Mutating a nanobody against a Nocardia acyl carrier protein

The target is an acyl carrier protein from Nocardia, one of the small proteins that hold growing acyl chains during biosynthesis. The site is a largely helical surface, where the start of the chain lies alongside the C-terminal helix and a nearby loop.

Target sequence: MTVLTSDSLKEIMQVVAHDPELAFDDNFLDTEFGEYDFDSLAVLELVTRIQKQCNLTIPDDVLEKLATPRDLLDYVSQQVGVSKK

Starting nanobody, 113 residues: EVQLVESGGGVVQPGGSLRLSCVASRINVRFHIMAWYRQTPGNQRDWLATIYPDGKLEYADSVKGRFTVSRDNAKNTVYLQMNSLRPEDTALYYCRDETYGYWGQGTLVTVSS

Here is the predicted structure of the unmutated complex.
Amino acid sequence: MTVLTSDSLKEIMQVVAHDPELAFDDNFLDTEFGEYDFDSLAVLELVTRIQKQCNLTIPDDVLEKLATPRDLLDYVSQQVGVSKK
Amino acid sequence: EVQLVESGGGVVQPGGSLRLSCVASRINVRFHIMAWYRQTPGNQRDWLATIYPDGKLEYADSVKGRFTVSRDNAKNTVYLQMNSLRPEDTALYYCRDETYGYWGQGTLVTVSS
């Protein structure tokens, strides 16, 4: 509900791509979003959906550095785990 | 590479207790969504319990009140405390890192007279 997993990220990517058959392999975490044909607008839509679903904000300077699913999953999970202040 | 190693399985009588451990390497369990599943032969893996980075816990109805998931961040370990065990709890028990989608190897629990 307020967190992101590998499974839920794949689902959101399928929605953004308008392709429920979009396939993922064992290299998913480290495959750059551009290799899935996600341009900057697709990545922005992906991030926007994640911000809404997880009730968090990803700063623009962080967003620029999120190239892979691992980068995104790590950022989001760390925000949940350390957001006490 | 991420590894999840479960231990603590064994044979126990009905009504007994066991504590399973899942030791993780190359991830920090503090920041990951960690879960326990179990599987009987010929069936899908059944979700049992989840612990979130913020400490929130969720349980399947079939184990609420009997099983408790917990975490020791200093040992990078997730636990499943199983009480009031029944023969139908006999299964291979798996730890999963839900954040990255990695499975452990499993530990066998047998509840039998």
């Amino acid at each position: 509900m307020t967190v992101l997993t590998s499974d839920s990220l794949k689902e959101i990517m399928q929605v953004v791509a308008h392709d429920p058959e979009l396939a993922f392999d064992d290299n998913f975490l480290d495959t750059e979003f551009g290799e899935y044909d996600f341009d900057s607008l697709a990545v922005l839509e992906l991030v926007t959906r994640i911000q809404k679903q997880c009730n968090l904000t990803i700063p623009d300077d962080v967003l620029e550095k999120l190239a892979t699913p691992r980068d995104l999953l790590d950022y989001v999970s760390q925000q949940v785990g350390v957001s006490k202040k | 590479e991420v590894q999840l190693v479960e231990s603590g399985g064994g044979v126990v009588q009905p009504g007994g207790s066991l504590r399973l451990s899942c030791v993780a390497s190359r991830i920090n369990v503090r920041f990951h969504i960690m879960a326990w599943y179990r599987q009987t032969p010929g069936n899908q893996r059944d979700w049992l319990a989840t612990i979130y980075p913020d400490g929130k816990l969720e349980y399947a109805d079939s184990v609420k009140g009997r099983f408790t998931v917990s975490r020791d961040n200093a040992k990078n370990t997730v636990y499943l405390q199983m009480n009031s065990l029944r023969p139908e709890d006999t299964a291979l028990y798996y730890c999963r890192d839900e954040t990255y989608g990695y499975w452990g190897q499993g530990t066998l629990v047998t509840v039998s007279s």

Numbering runs sequentially along each chain, without any antibody scheme. Every structure and outcome here reflects how a prediction model sees the interface, and none is a laboratory measurement.

At the start, the binder's CDR1 and CDR2 rest against target Val3 and the stretch from Ser77 to Val82, while CDR3 reaches target Ser6, Asp7, Leu29, Arg70 and Asp74. Each candidate is made from the running best and compared with it, and its mutations carry forward only if it does better.

The first candidate changes binder Thr99 to Met in CDR3, which is predicted to weaken affinity greatly. Thr99 makes a backbone-to-backbone hydrogen bond with target Ser6, and with Met the binder cannot be placed reliably. Met has the same backbone groups, so that bond alone doesn't explain the loss. The longer side chain may fit poorly or alter the loop's shape. Thr stays.

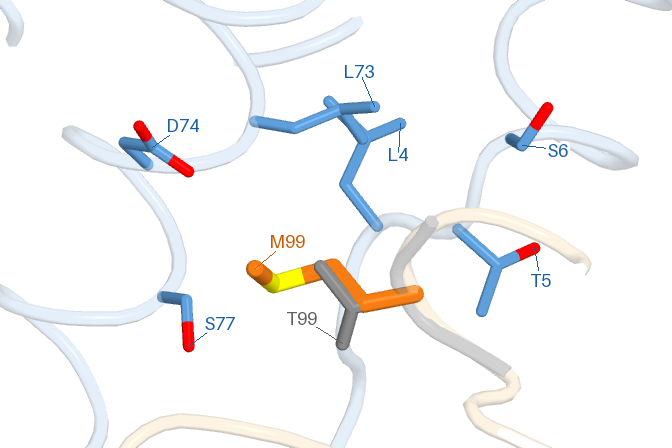
Binder Thr99 to Met, with the old side chain in gray, the new one in orange, and target residues including Thr5, Ser6 and Leu73 in blue. In every panel, a dashed line is a polar contact in that particular model; the discussion ignores those that don't recur across predictions.

With binder Tyr102 changed to Phe, also in CDR3, predicted affinity rises. Either ring lies against target Leu29, and the only chemical difference is the hydroxyl. A plain hydrocarbon ring probably suits that leucine better, though the contacts themselves don't change. This candidate becomes the running best.

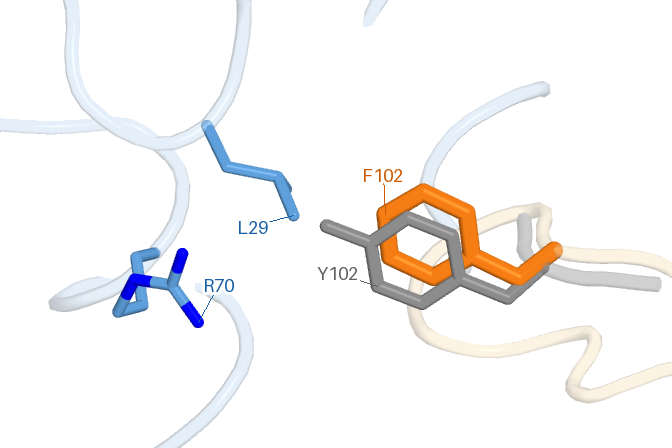
Binder Tyr102 to Phe, beside target Leu29 and Arg70.

If binder Thr99 goes to Ser, the running best is expected to remain the better binder by far. The threonine's backbone bonds to target Ser6, whereas the serine version has no dependable binding pose. Ser keeps the hydroxyl and lacks only a methyl group, so excess bulk can't account for both this result and the Met one. Threonine's compact, branched shape may be what holds the loop in position.

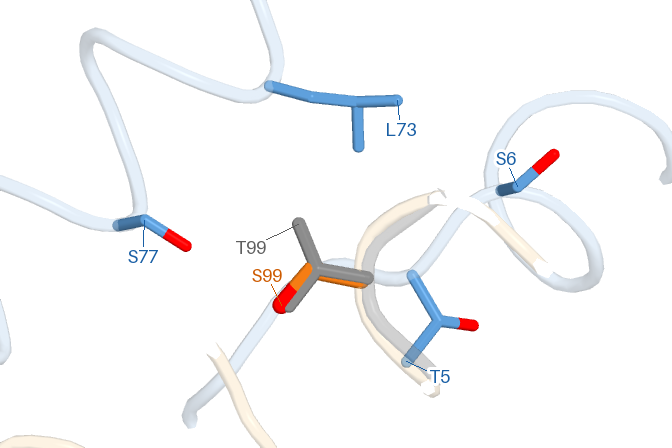
Binder Thr99 to Ser, near target Thr5, Ser6, Leu73 and Ser77.

The variant with binder Tyr100 changed to Phe is predicted to lose a great deal of affinity. Both rings sit against target Leu29, Arg70, Leu73 and Asp74, but only Tyr can hydrogen bond to Asp74 through its side chain. Since the packing survives, that missing bond is the likely cause, and Tyr stays. The same swap helps at binder position 102, so check what a hydroxyl is doing before you remove it.

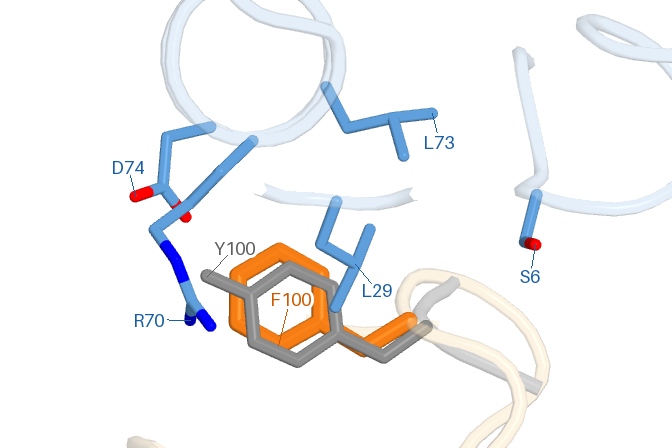
Binder Tyr100 to Phe, among target Leu29, Arg70, Leu73 and Asp74.

The next candidate combines binder Phe31 to Tyr in CDR1 with Tyr52 to Ala, Asp54 to Asn and Gly55 to Asp in CDR2, and it improves predicted affinity. Tyr31 still leans on target Gln78 but lacks the earlier backbone hydrogen bond to Ser77. Ala52 gives up contact with target Val3, while Asn54 settles against target Val80, which Asp only grazes. Position 55 has no consistent contact either way, and binder Tyr100 loses its packing against target Leu73.

A neutral amide may be easier than a carboxylate to place beside valine, but no single mutation can take the credit. All four carry forward.

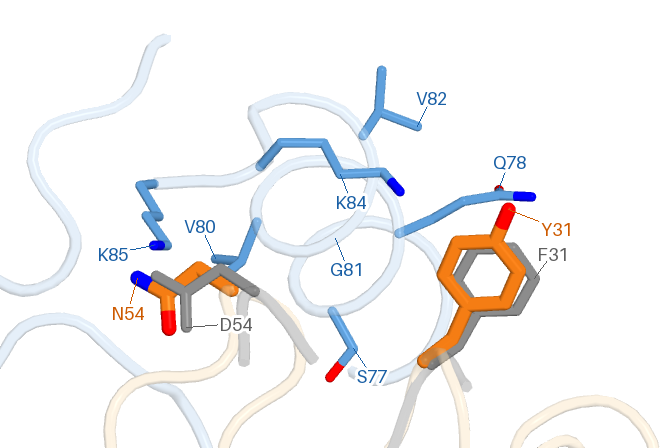
Binder Phe31 to Tyr and Asp54 to Asn, with target Ser77, Gln78, Val80 and their neighbors.

With binder Ile33 changed to Leu in CDR1, computed affinity goes up. Ile sits against target Val3, whereas Leu only brushes Val3 and Thr5. The gains appear elsewhere: binder Pro53 now meets target Val3, and binder Tyr100 recovers target Leu73. Moving the side chain's branch point may let the surrounding loops seat better, even as its own contact gets lighter. Leu33 joins the running best.

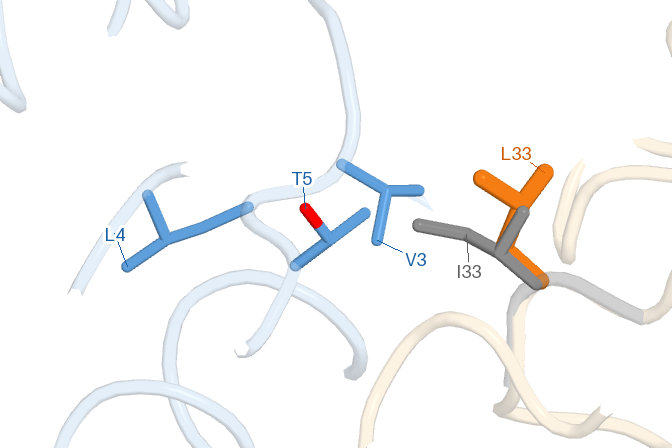
Binder Ile33 to Leu, next to target Val3, Leu4 and Thr5.

If binder Leu33 to Phe, Asn54 to Asp, Thr99 to Arg and Tyr100 to Phe go in together, the running best keeps a wide lead in predicted affinity. The original residues reach target Val80, Ser6 and the patch around Asp74, but the variant finds no convincing pose. Tyr100 to Phe is already costly alone, and Arg is far from threonine in shape and charge. Either could contribute, and the set is dropped.

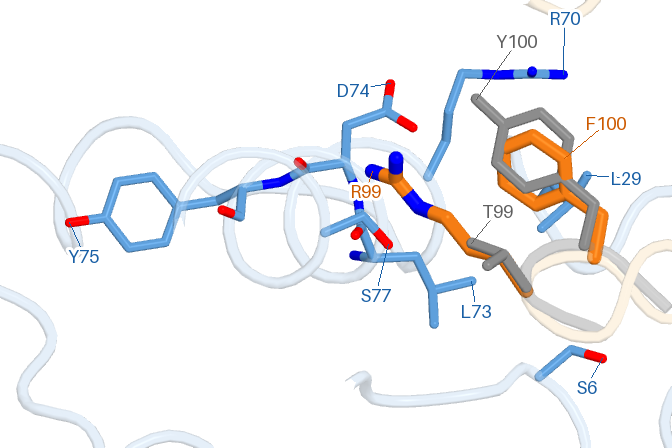
Binder Tyr100 to Phe and Thr99 to Arg, overlaid on the earlier design's pose near target Ser6, Leu29, Arg70 and Asp74.

The binder Tyr31 to Thr variant is expected to lose affinity. Tyr lies against target Gln78 and Gly81, and Thr trades that packing for a backbone hydrogen bond to Ser77. A broad ring covering this end of the target helix seems to be worth more than the recovered bond, so Tyr31 stays.

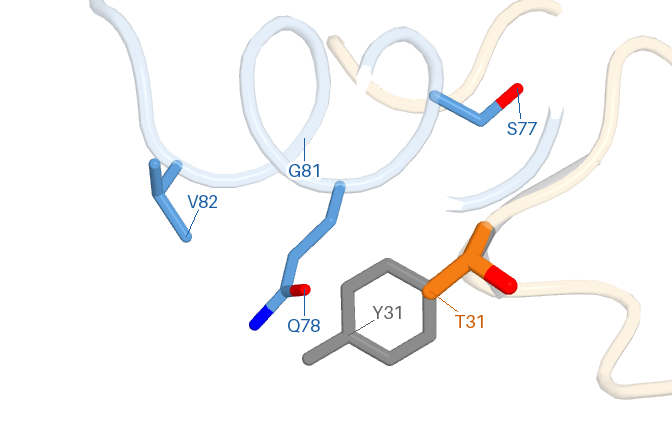
Binder Tyr31 to Thr, with target Ser77, Gln78, Gly81 and Val82.

As for binder Pro53 to Ser in CDR2, it sharply weakens modelled affinity. Proline bridges target Val3 and Val80, while serine only skims Ser77, Val80, Gly81 and Lys84. The neighboring binder Asn54 also loses its hold on Val80. Proline probably supplies both a nonpolar surface for the valines and a restricted backbone that positions the next residue, and it is retained.

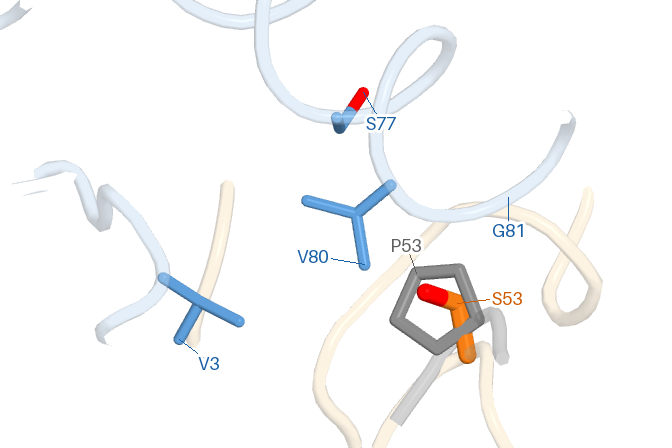
Binder Pro53 to Ser, with target Val3, Ser77, Val80 and Gly81.

With binder Leu33 to Pro, Asn54 to Asp, Glu98 to Ile and Gly101 to Ser introduced across the three loops, predicted affinity falls steeply. Glu98 and Gly101 both use their backbones to bond to target Ser6. In their place, Ile98 grazes target Thr5 and Ser101 hydrogen bonds to Asp7. Pro33 only brushes target Ser77, and Asp54 leaves Val80 for a light touch on Lys84 and Lys85.

The whole binder appears to shift. Its Arg26 and His32 gain hydrogen bonds to target Arg70 and Asp74 respectively, although this brings the two positive arginines close. Meanwhile binder Pro53 leaves both valines, and binder Arg96 loses its salt bridge to target Asp7. Removing Glu98's negative charge from beside Asp7 looks sensible on paper, but any benefit is hidden in this combination, which is discarded.

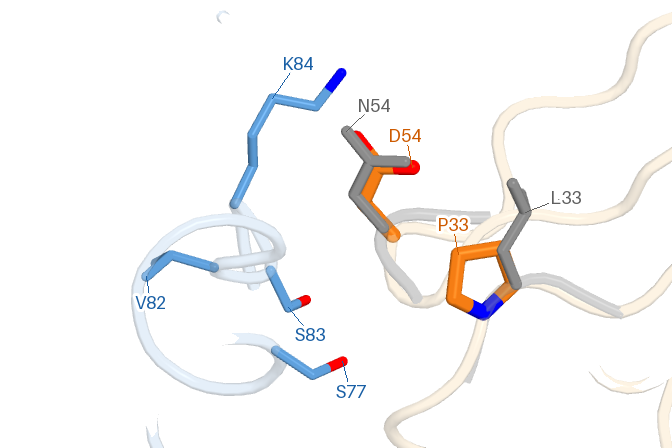
Binder Asn54 to Asp and Leu33 to Pro, with the old binder overlaid on the new pose near target Ser77, Val82, Ser83 and Lys84.

If the binder takes Arg30 to Ser, Tyr31 to Leu, Pro53 to Ile and Leu57 to Thr, the running best is predicted to stay well ahead. In CDR1, Ser30 loses the arginine's hydrogen bond to the backbone of target Gly81, and Leu31 has only a glancing contact with Ser77 in place of the ring's packing. In CDR2, Ile53 rests on target Ser77 and Val80 but misses Val3, and binder Asn54 no longer sits against Val80. Position 57 has no lasting contact before or after. The causes can't be separated, though hydrophobicity alone doesn't seem to reproduce proline's fit.

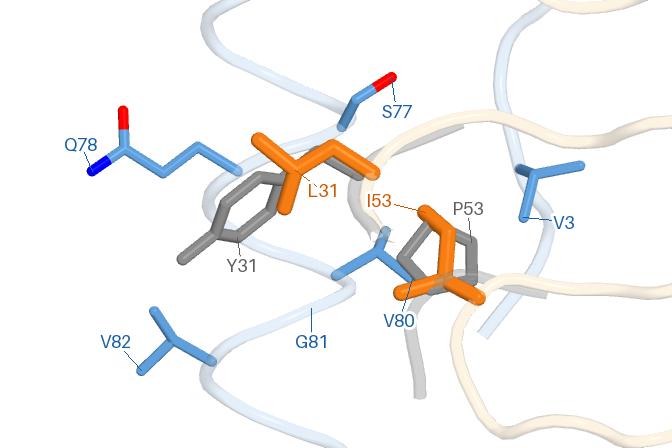
Binder Pro53 to Ile and Tyr31 to Leu, with target residues including Val3, Ser77, Gln78 and Val80.

The binder Pro53 to Val variant loses much of its computed affinity. Valine is nonpolar and close to proline in size, yet it gives up target Val3 and Val80 and just reaches Ser77 and Gly81. Together with the serine result, this suggests that the ring and its backbone constraint are what matter. Pro53 stays.

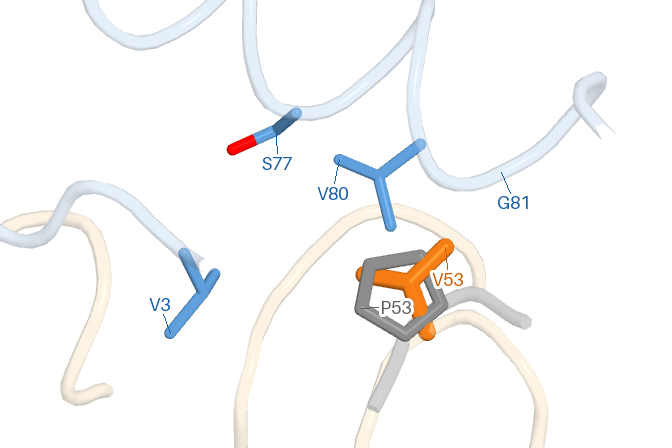
Binder Pro53 to Val, near target Val3, Ser77, Val80 and Gly81.

Another candidate changes binder Arg96 to Asn, Thr99 to Ser, Tyr100 to Met and Phe102 to Asp, which greatly weakens predicted affinity. No reliable pose emerges, so any explanation rests on what these CDR3 mutations remove. Asn can't form the salt bridge with target Asp7, Met lacks the hydroxyl for Asp74, and Asp puts a charge where a ring meets Leu29. Thr99 to Ser is also damaging by itself. None is kept.

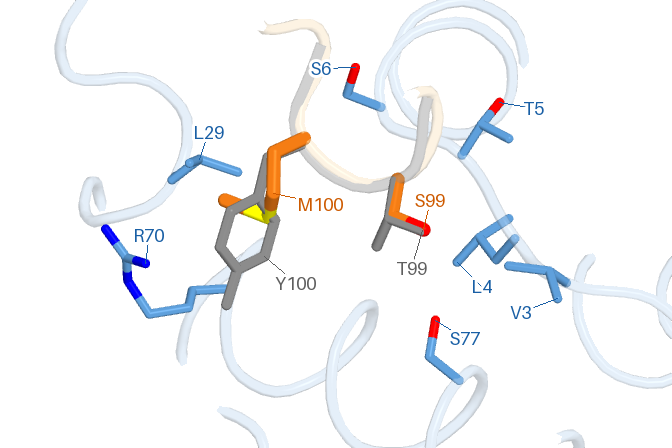
Binder Tyr100 to Met and Thr99 to Ser, overlaid on the earlier design's pose near target Thr5, Ser6, Leu29 and Arg70.

With binder Pro53 to Lys, Arg96 to Gln, Glu98 to Leu and Gly101 to Gln introduced, modelled affinity drops a long way. The original residues provide packing on target Val3 and Val80, the salt bridge to Asp7 and backbone bonds to Ser6, and the variant can't be positioned with confidence. Disturbing CDR2 and CDR3 together plausibly leaves too little to anchor it. The running best is unchanged.

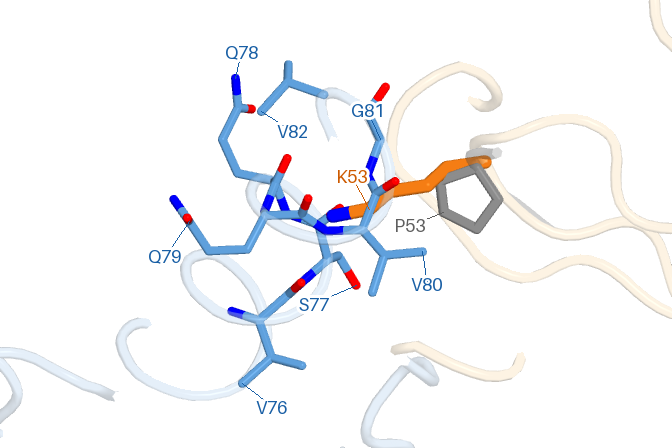
Binder Pro53 to Lys, overlaid on the earlier design's pose beside target Val76 through Val82.

If binder His32 to Lys, Leu33 to Met, Thr99 to Leu and Tyr100 to Lys go ahead, the running best is expected to bind far better than the result. His32 and Leu33 touch the target only lightly, whereas Thr99 bonds to target Ser6, and Tyr100 in the running best hydrogen bonds to Ser6, Arg70 and Asp74. The variant has no trustworthy pose and is set aside. The CDR3 mutations are the likelier culprits, though neither is isolated here.

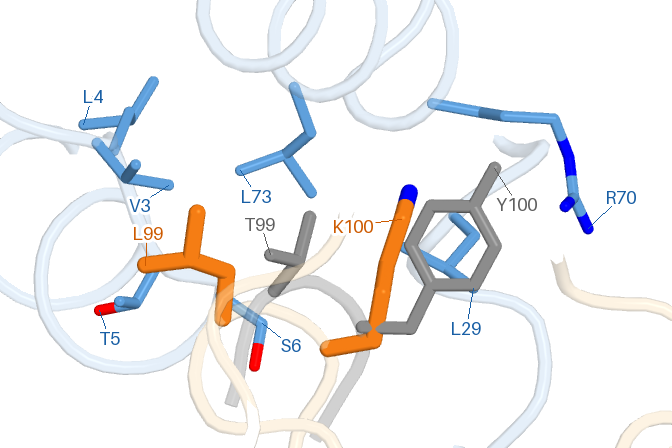
Binder Tyr100 to Lys and Thr99 to Leu, overlaid on the earlier design's pose near target Ser6, Leu29, Arg70 and Leu73.

The binder Tyr100 to Arg variant is predicted to suffer a large loss of affinity. You might expect Arg to pair with target Asp74, but no settled pose appears. Tyrosine also fits against target Leu29, Leu73 and the positively charged Arg70, a setting that probably favors a neutral ring with a polar tip over a flexible cation. Tyr100 stays.

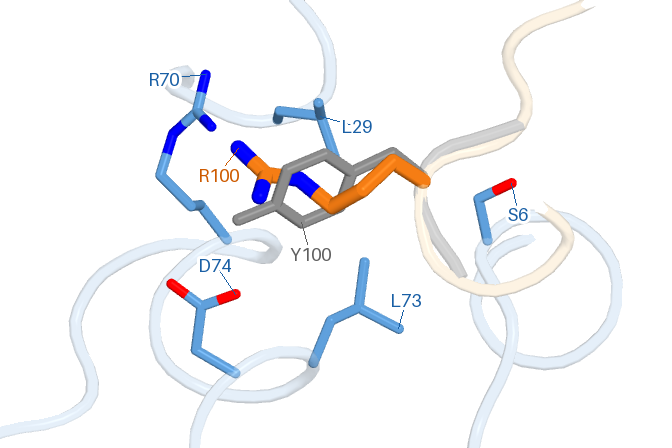
Binder Tyr100 to Arg, overlaid on the earlier design's pose among target Leu29, Arg70, Leu73 and Asp74.

As for binder Pro53 to Trp, it severely weakens predicted affinity. Proline nestles against target Val3 and Val80, while the tryptophan version yields no credible placement. The large ring may crowd the site, but small replacements fare badly too, so losing proline's geometry is the more general explanation.

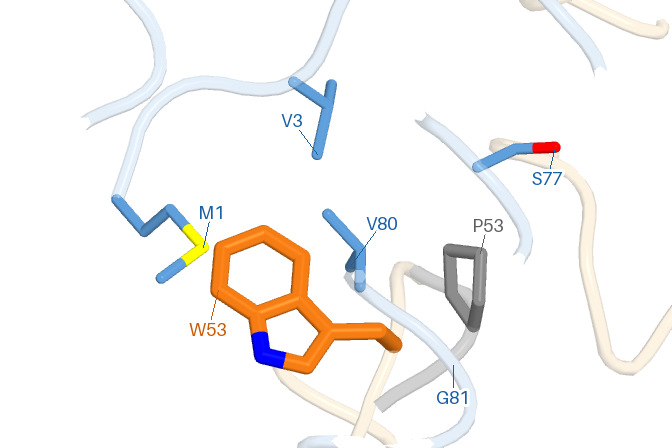
Binder Pro53 to Trp, with target Met1, Val3, Ser77, Val80 and Gly81.

The best design overall carries Phe31 to Tyr, Ile33 to Leu, Tyr52 to Ala, Asp54 to Asn, Gly55 to Asp and Tyr102 to Phe. It is predicted to bind far better than the starting nanobody, and its interface is modelled with confidence.

Final sequence: EVQLVESGGGVVQPGGSLRLSCVASRINVRYHLMAWYRQTPGNQRDWLATIAPNDKLEYADSVKGRFTVSRDNAKNTVYLQMNSLRPEDTALYYCRDETYGFWGQGTLVTVSS

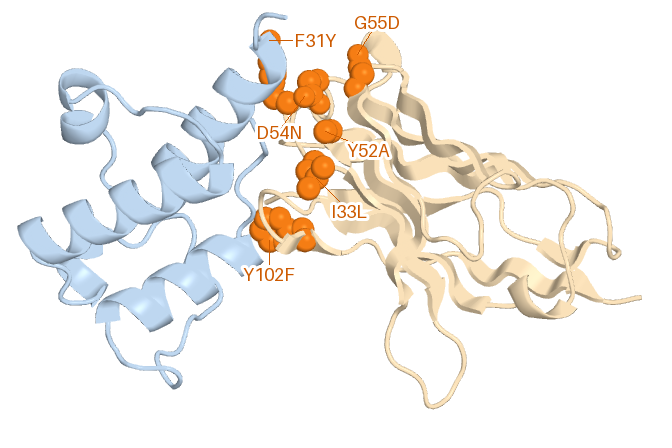
The whole final complex, with the target in pale blue, the binder in pale orange, and side chains that differ from the start as orange spheres.

Against this target, the predictions favor a CDR3 whose backbone, from Glu98 through Gly101, hydrogen bonds to target Ser6, with Thr at binder position 99. Position 100 calls for tyrosine, its ring against target Leu29 and Leu73 and its hydroxyl available to Asp74. Position 102 does better with plain Phe against Leu29. Binder Arg96 supplies a salt bridge to target Asp7, although its value is never tested alone.

In the other loops, the predictions favor binder Pro53 across target Val3 and Val80, and an aromatic ring at position 31 over Gln78 and Gly81. Leu beats Ile at binder position 33, apparently by helping other residues seat. Binder Asn54 on target Val80 and binder Arg30 at the backbone of target Gly81 complete the interface, with less direct evidence for each.

The changes to avoid, on these predictions, are replacing binder Pro53, Thr99 or Tyr100, even with close chemical relatives, and giving up the ring at position 31 for a small polar side chain. The predicted gains come from adjusting the residues around Pro53, Thr99 and Tyr100 while leaving those three in place.